The site targeted on this bacterial anti-sigma factor antagonist mixes two kinds of chemistry. Its helices expose aliphatic and aromatic side chains, while serines, charged residues and loop backbone lie among and around them. A binder must cover the nonpolar surface without stranding the polar groups. All structures and binding effects described here are computational predictions, not measurements.

Target sequence: MEITQEKQDSINILSLQGRLDVSTSGSLDEKLTSLAEAGEVKVLVDCRELDYISSAGLRVLLSAAKQFKKQSGSIALATLNPNVKQVFEISGFTSIFPIYATREEALQALS

Starting binder, an 84-residue miniprotein: PSRAERIVDRQMRKFREAGYLDEENEREVELLKEFARRFVARGGSFAELDEAVETIQYLNLMAKRNGLRYTFREIARLVYPGLV

The binder's third helix supplies most of the initial interface. Its Glu51, Glu54 and Thr55 meet the polar region around target Ser54, Ser55 and Arg59, while its Tyr58, Leu59 and Met62 lie against target Leu58, Val87, Ile90 and Ser91. The following loop and fourth helix add further contacts. Each mutant is built on, and compared with, the best design so far, called the incumbent.

## L59Q

L59Q is predicted to be strongly deleterious. Binder Leu59, on helix 3, rests against target Val87 and Ile90. Glutamine still touches Ile90 and donates or accepts hydrogen bonds with target Ser91 and the Val87 backbone, but these apparently cannot repay the cost of placing an amide on a nonpolar patch.

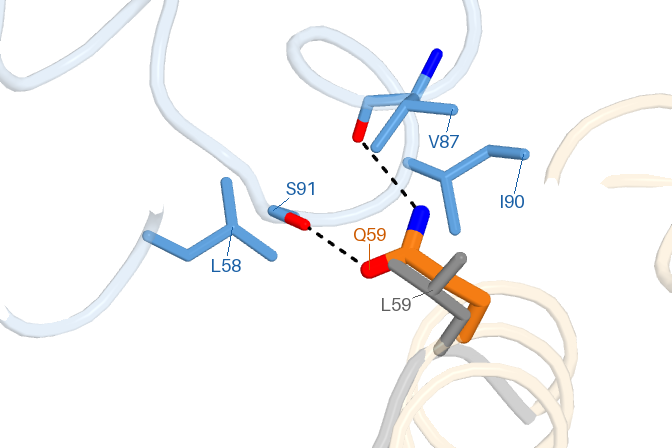
L59Q near target Val87, Ile90 and Ser91, with the old side chain in gray, the new one in orange and target residues in blue. These views use one predicted model apiece and draw its polar contacts as dashes; only those that persist from model to model count as bonds in the text.

## E48R

E48R is predicted to be neutral. Binder Glu48, on helix 3, has no persistent partner on the target. Arginine brings a positive charge near target Arg19, with no evident penalty, and the substitution is not kept.

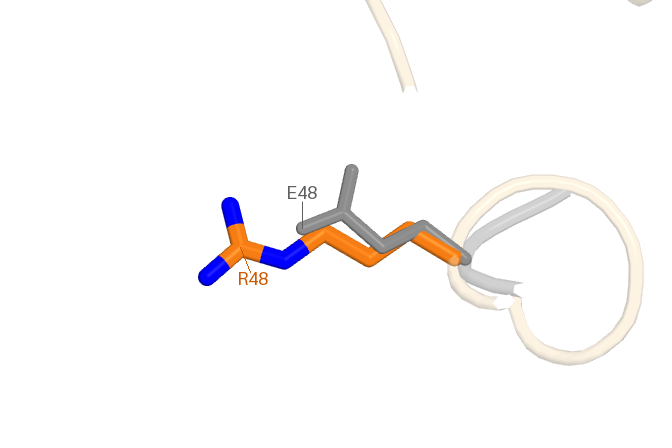
E48R, with no target residue near enough to be drawn.

## Y70R

The loop substitution Y70R is predicted to be tolerated, without gain. Binder Tyr70 lies against target Ile90 and arginine does the same, suggesting that its aliphatic stem can stand in for the ring. Tyrosine stays.

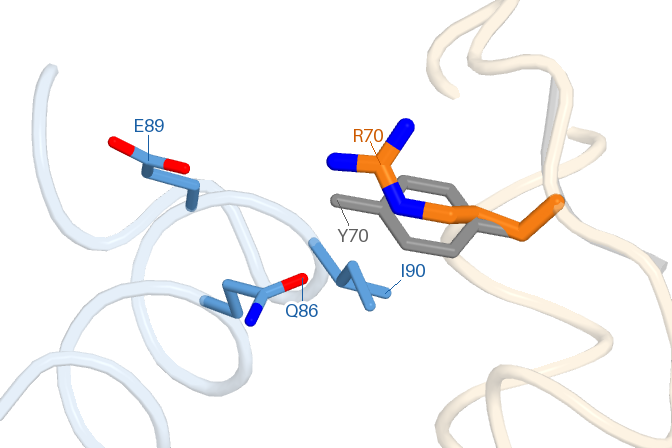
Y70R beside target Gln86, Glu89 and Ile90.

## T55N

T55N is predicted to stabilize the complex greatly. On helix 3, asparagine preserves threonine's contact with target Ser54 and its hydrogen bond to the target Ser55 backbone, but gives up the bond to that serine's hydroxyl. Binder Tyr58, Leu59 and Met62 newly reach target Arg59, Ser91 and Phe93, respectively, and the latter two binder residues leave target Ile90. The gain may therefore come from a reseating of the helix. This mutant becomes the incumbent.

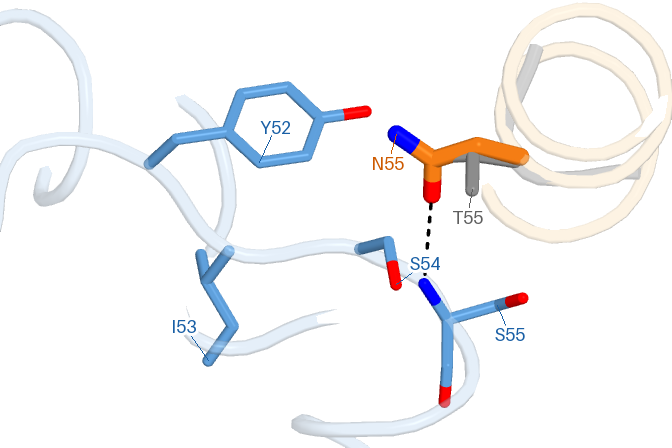
T55N with target Tyr52, Ile53, Ser54 and Ser55.

## L78V

L78V is predicted to leave binding essentially unchanged. In the incumbent, binder Leu78 on helix 4 touches target Gln86 and Ile90. The shorter valine reaches both, although neighboring binder Val79 loses target Val87. Leucine is retained.

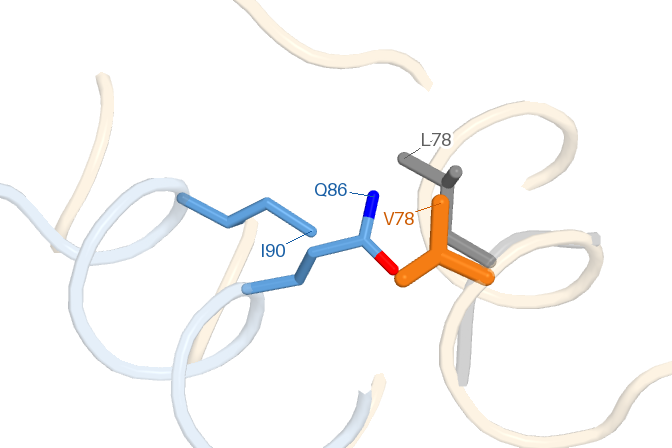
L78V against target Gln86 and Ile90.

## L78W

L78W is predicted to be highly damaging. Tryptophan meets the same target residues as leucine, Gln86 and Ile90, so the contacts do not explain the result. The rigid, bulky indole may simply be hard to accommodate here.

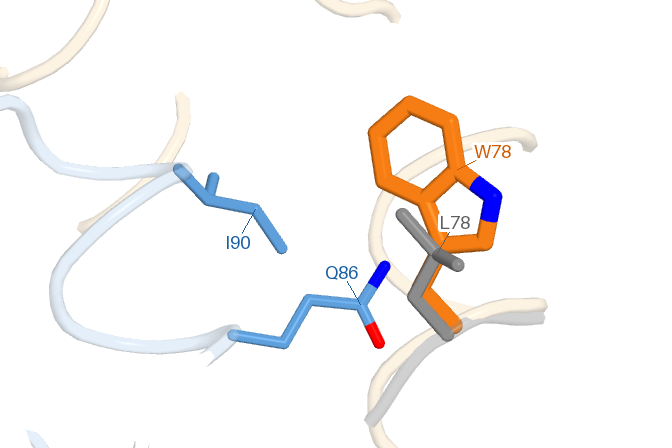
L78W against target Gln86 and Ile90.

## Y80F

Y80F is predicted to impair binding severely. Binder Tyr80, in the loop after helix 4, both touches and hydrogen-bonds to target Tyr52. Phenylalanine lacks the hydroxyl and holds no lasting contact, which suggests that the bond keeps the ring in place. The salt bridge from binder Glu54 to target Arg59 also disappears.

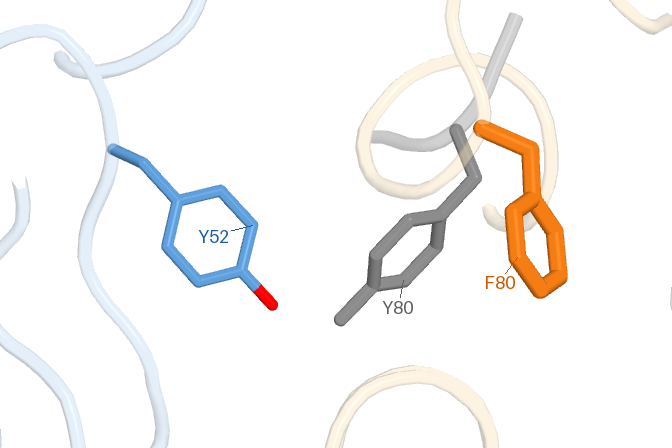
Y80F beside target Tyr52.

## L78K

L78K is predicted to be beneficial. Lysine maintains leucine's contacts with target Gln86 and Ile90, and the binder backbone at this position now hydrogen-bonds to Gln86. A flexible chain with a water-compatible tip plausibly suits this partly polar surface, although no salt bridge appears. The substitution joins T55N in the incumbent.

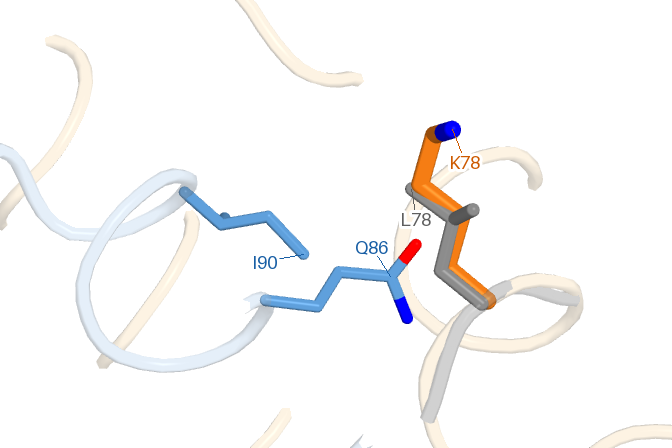
L78K against target Gln86 and Ile90.

## F72D

F72D is predicted to destabilize the complex. Neither phenylalanine nor aspartate at this helix 4 position engages the target consistently. The cause may be internal, since exchanging an aromatic ring for a charge could disturb the binder's own packing.

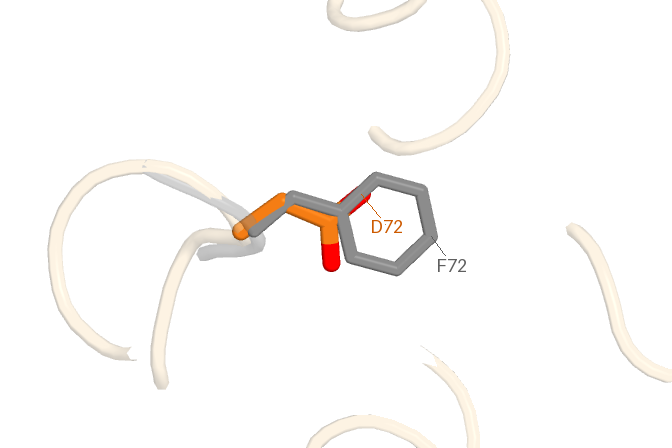
F72D, with no target residue within drawing range.

## L59V

L59V is predicted to be markedly deleterious. Binder Leu59 now spans target Val87 and Ser91, whereas valine touches only target Ile90, and binder Ile75 loses its own contact with that residue. Hydrophobicity alone seems insufficient: the position probably needs leucine's reach and shape as well.

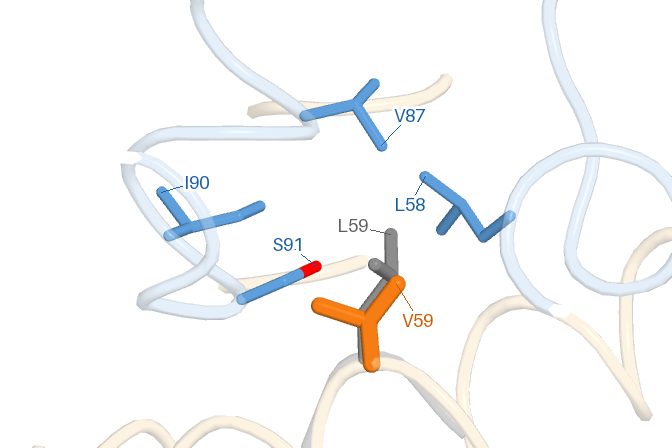
L59V with target Leu58, Val87, Ile90 and Ser91.

## L59Q+V79T+Y80R

The triple mutant L59Q+V79T+Y80R is predicted to be very damaging. Binder Gln59 trades target Val87 and Ser91 for Ile90, while binder Thr79 and Arg80 let go of target Val87 and Tyr52, respectively. A new salt bridge between binder Glu51 and target Arg19 does not rescue it. L59Q fared badly alone, but the separate contributions here are unknown.

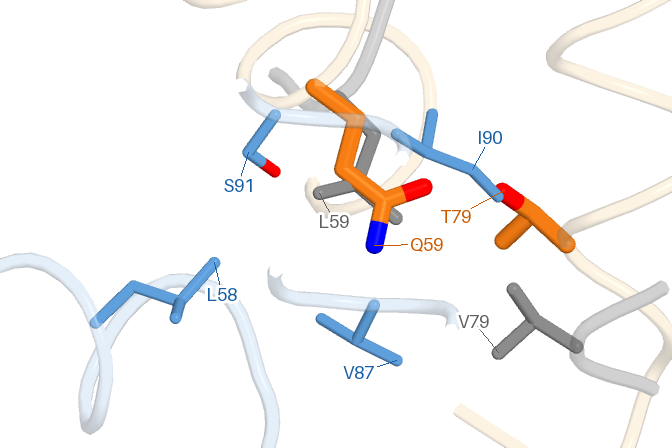
L59Q and V79T near target Leu58, Val87, Ile90 and Ser91.

## Y80F with Lys78 present

Repeated on the incumbent carrying L78K, Y80F is predicted to impair binding, though less severely than before. Phenylalanine only grazes target Tyr52. Binder Asn55 picks up a hydrogen bond to that tyrosine, as it did in the earlier mutant, but this apparently does not replace the hold of binder Tyr80.

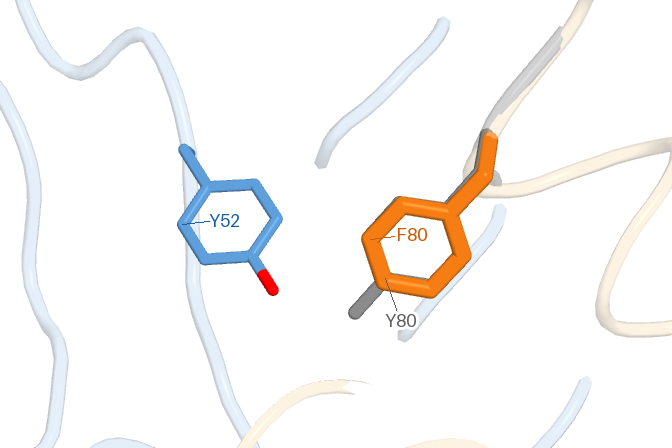
Y80F next to target Tyr52.

## N55D+M62Q+N66R

N55D+M62Q+N66R, all on helix 3, is predicted to destabilize the complex substantially. Binder Asp55 adds hydrogen bonds to target Tyr52 and Ser55, and binder Arg66 bonds to the backbone of target Glu89 and Ile90 instead of Ser91. However, binder Gln62 loses methionine's contact with target Phe93, binder Tyr58 leaves target Leu58 and Arg59, and the salt bridge to Arg59 breaks. These losses probably outweigh the new bonds, though no single substitution can be blamed.

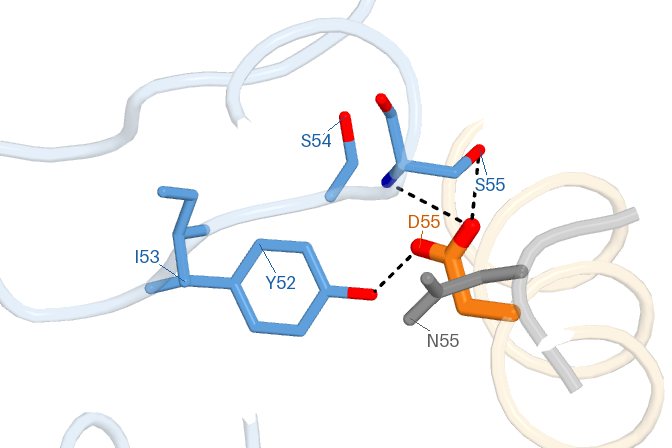
N55D with target Tyr52, Ile53, Ser54 and Ser55.

## F15Y+K78R+V79L

F15Y+K78R+V79L is predicted to improve binding. On helix 1, binder Phe15 has no stable target contact, whereas tyrosine hydrogen-bonds to target Arg59. Binder Arg78 keeps the backbone bond to target Gln86 and the contact with Ile90, while binder Leu79 touches Gln86 in place of valine's partner, target Val87. Binder Glu51 shifts from target Asp21 and Val22 toward Tyr52, which also bonds to binder Asn55. The credit cannot be divided, and all three substitutions enter the incumbent.

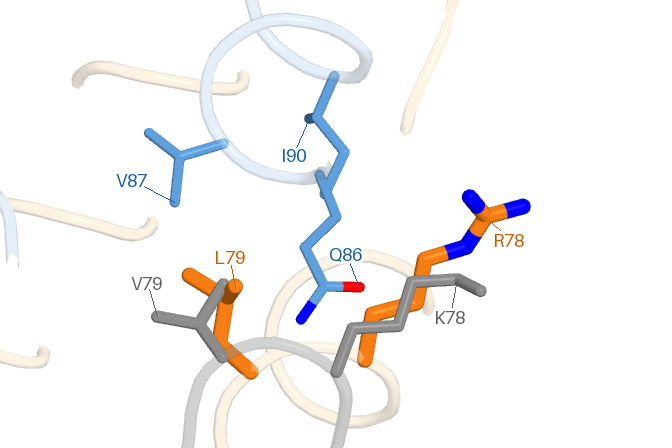
K78R and V79L beside target Gln86, Val87 and Ile90.

## V53L+Y58F+N66R

V53L+Y58F+N66R is predicted to be strongly deleterious. Binder position 53 stays clear of the target, and binder Phe58 keeps tyrosine's contacts with target Ser55, Leu58 and Arg59. Binder Arg66 exchanges the bond to the target Ser91 backbone for bonds to Ser95 and the Gly92 backbone. Binder Tyr15 and Glu51 also lose their bonds to target Arg59 and Tyr52, hinting at a shifted pose whose cause is unresolved.

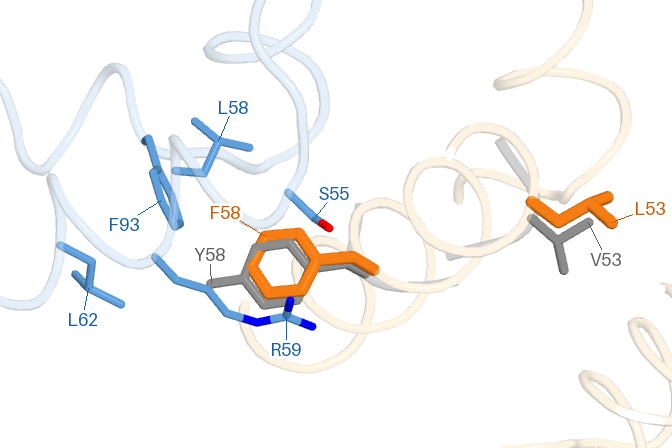
Y58F and V53L, with target Ser55, Leu58, Arg59, Leu62 and Phe93.

## L59H+A63R+L68V

L59H+A63R+L68V is predicted to impair binding sharply. Binder His59 hydrogen-bonds to target Ser91 but loses the Ile90 contact that leucine makes in this incumbent. Binder Arg63 presses on Ser91, which alanine only skims, and binder Met62 loses that contact. Binder loop position 68 remains marginal. The outcome fits a preference for Leu59 without isolating it.

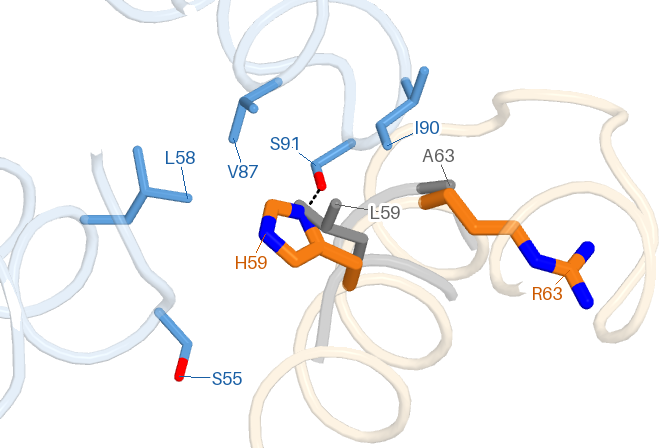
L59H and A63R near target Ser55, Leu58, Val87, Ile90 and Ser91.

## N55D+Y58E+N66R

N55D+Y58E+N66R is predicted to be severely damaging. The mutant yields no reliable docking arrangement, so its contacts cannot be described. It puts charges at three interface positions of helix 3, and removing the binder ring that covers target Leu58 is one plausible liability.

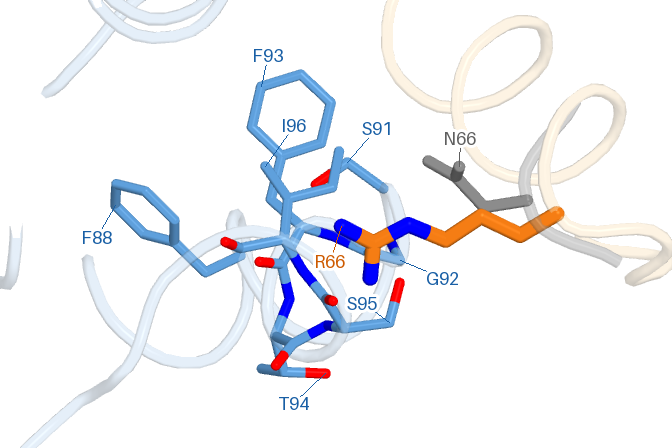
N66R, overlaid on the earlier design's pose, near target Ser91, Gly92, Phe93 and Ser95.

## N66D

N66D is predicted to destabilize the complex considerably. Binder Asn66 hydrogen-bonds to the target Ser91 backbone and lies against Gly92. Aspartate keeps the Gly92 contact but bonds to target Ser95 instead. A carboxylate cannot donate to backbone carbonyls and may be costly to desolvate beside this loop.

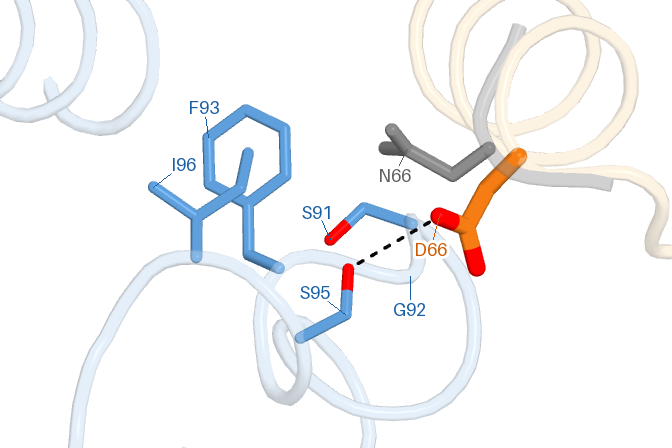
N66D with target Ser91, Gly92, Phe93, Ser95 and Ile96.

## N66Y

N66Y is predicted to be neutral. Tyrosine also gives up the bond to target Ser91, but lies against target Gly92, Phe93 and Ile96. Added nonpolar contact may offset the lost bond, which suggests that aspartate suffers from its charge or from lacking such compensation. Asparagine remains in the incumbent.

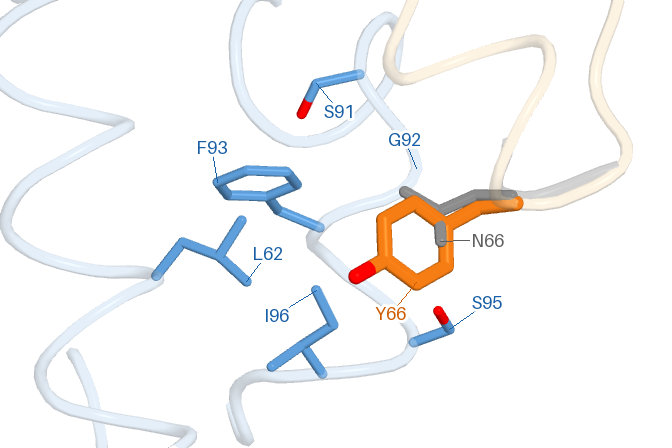
N66Y among target Leu62, Ser91, Gly92, Phe93, Ser95 and Ile96.

## The resulting design

The best design overall is F15Y+T55N+L78R+V79L relative to the start. It is predicted to bind far better than the starting binder, with a confidently modelled interface.

Final sequence: PSRAERIVDRQMRKYREAGYLDEENEREVELLKEFARRFVARGGSFAELDEAVENIQYLNLMAKRNGLRYTFREIARRLYPGLV

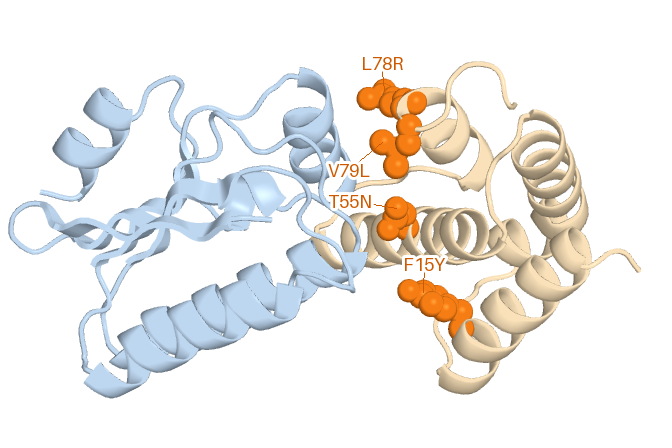
The final complex, with the target in pale blue, the binder in pale orange and side chains that differ from the start as orange spheres.

## What the predictions favor

The predictions favor a nonpolar center on the binder's third helix: Leu59 against target Val87, Ile90 and Ser91, flanked by Tyr58 over target Leu58 and Met62 against target Phe93. Every mutant with a shorter or more polar residue at binder position 59 fares much worse. Positions 58 and 62 change only in combinations, so their requirements are less certain.

Around this center, the favored binder has Asn55 bonding to target Tyr52 and the Ser55 backbone, with Glu54 and Tyr15 engaging target Arg59. Binder position 66 accepts asparagine or tyrosine beside the target Gly92 loop. At binder position 78, facing target Gln86 and Ile90, long, flexible, basic side chains are preferred, with lysine supported alone and arginine only alongside Tyr15 and Leu79. Binder Tyr80 is worth keeping, although its bond to target Tyr52 is not among the final model's persistent contacts.

The substitutions to avoid in the binder are tryptophan at 78, phenylalanine at 80 and aspartate at 66 or 72. Arginine at 66 and aspartate at 55 are suspect, appearing only in unfavorable combinations. Throughout, extra hydrogen bonds are not predicted to compensate for disrupted packing at the center.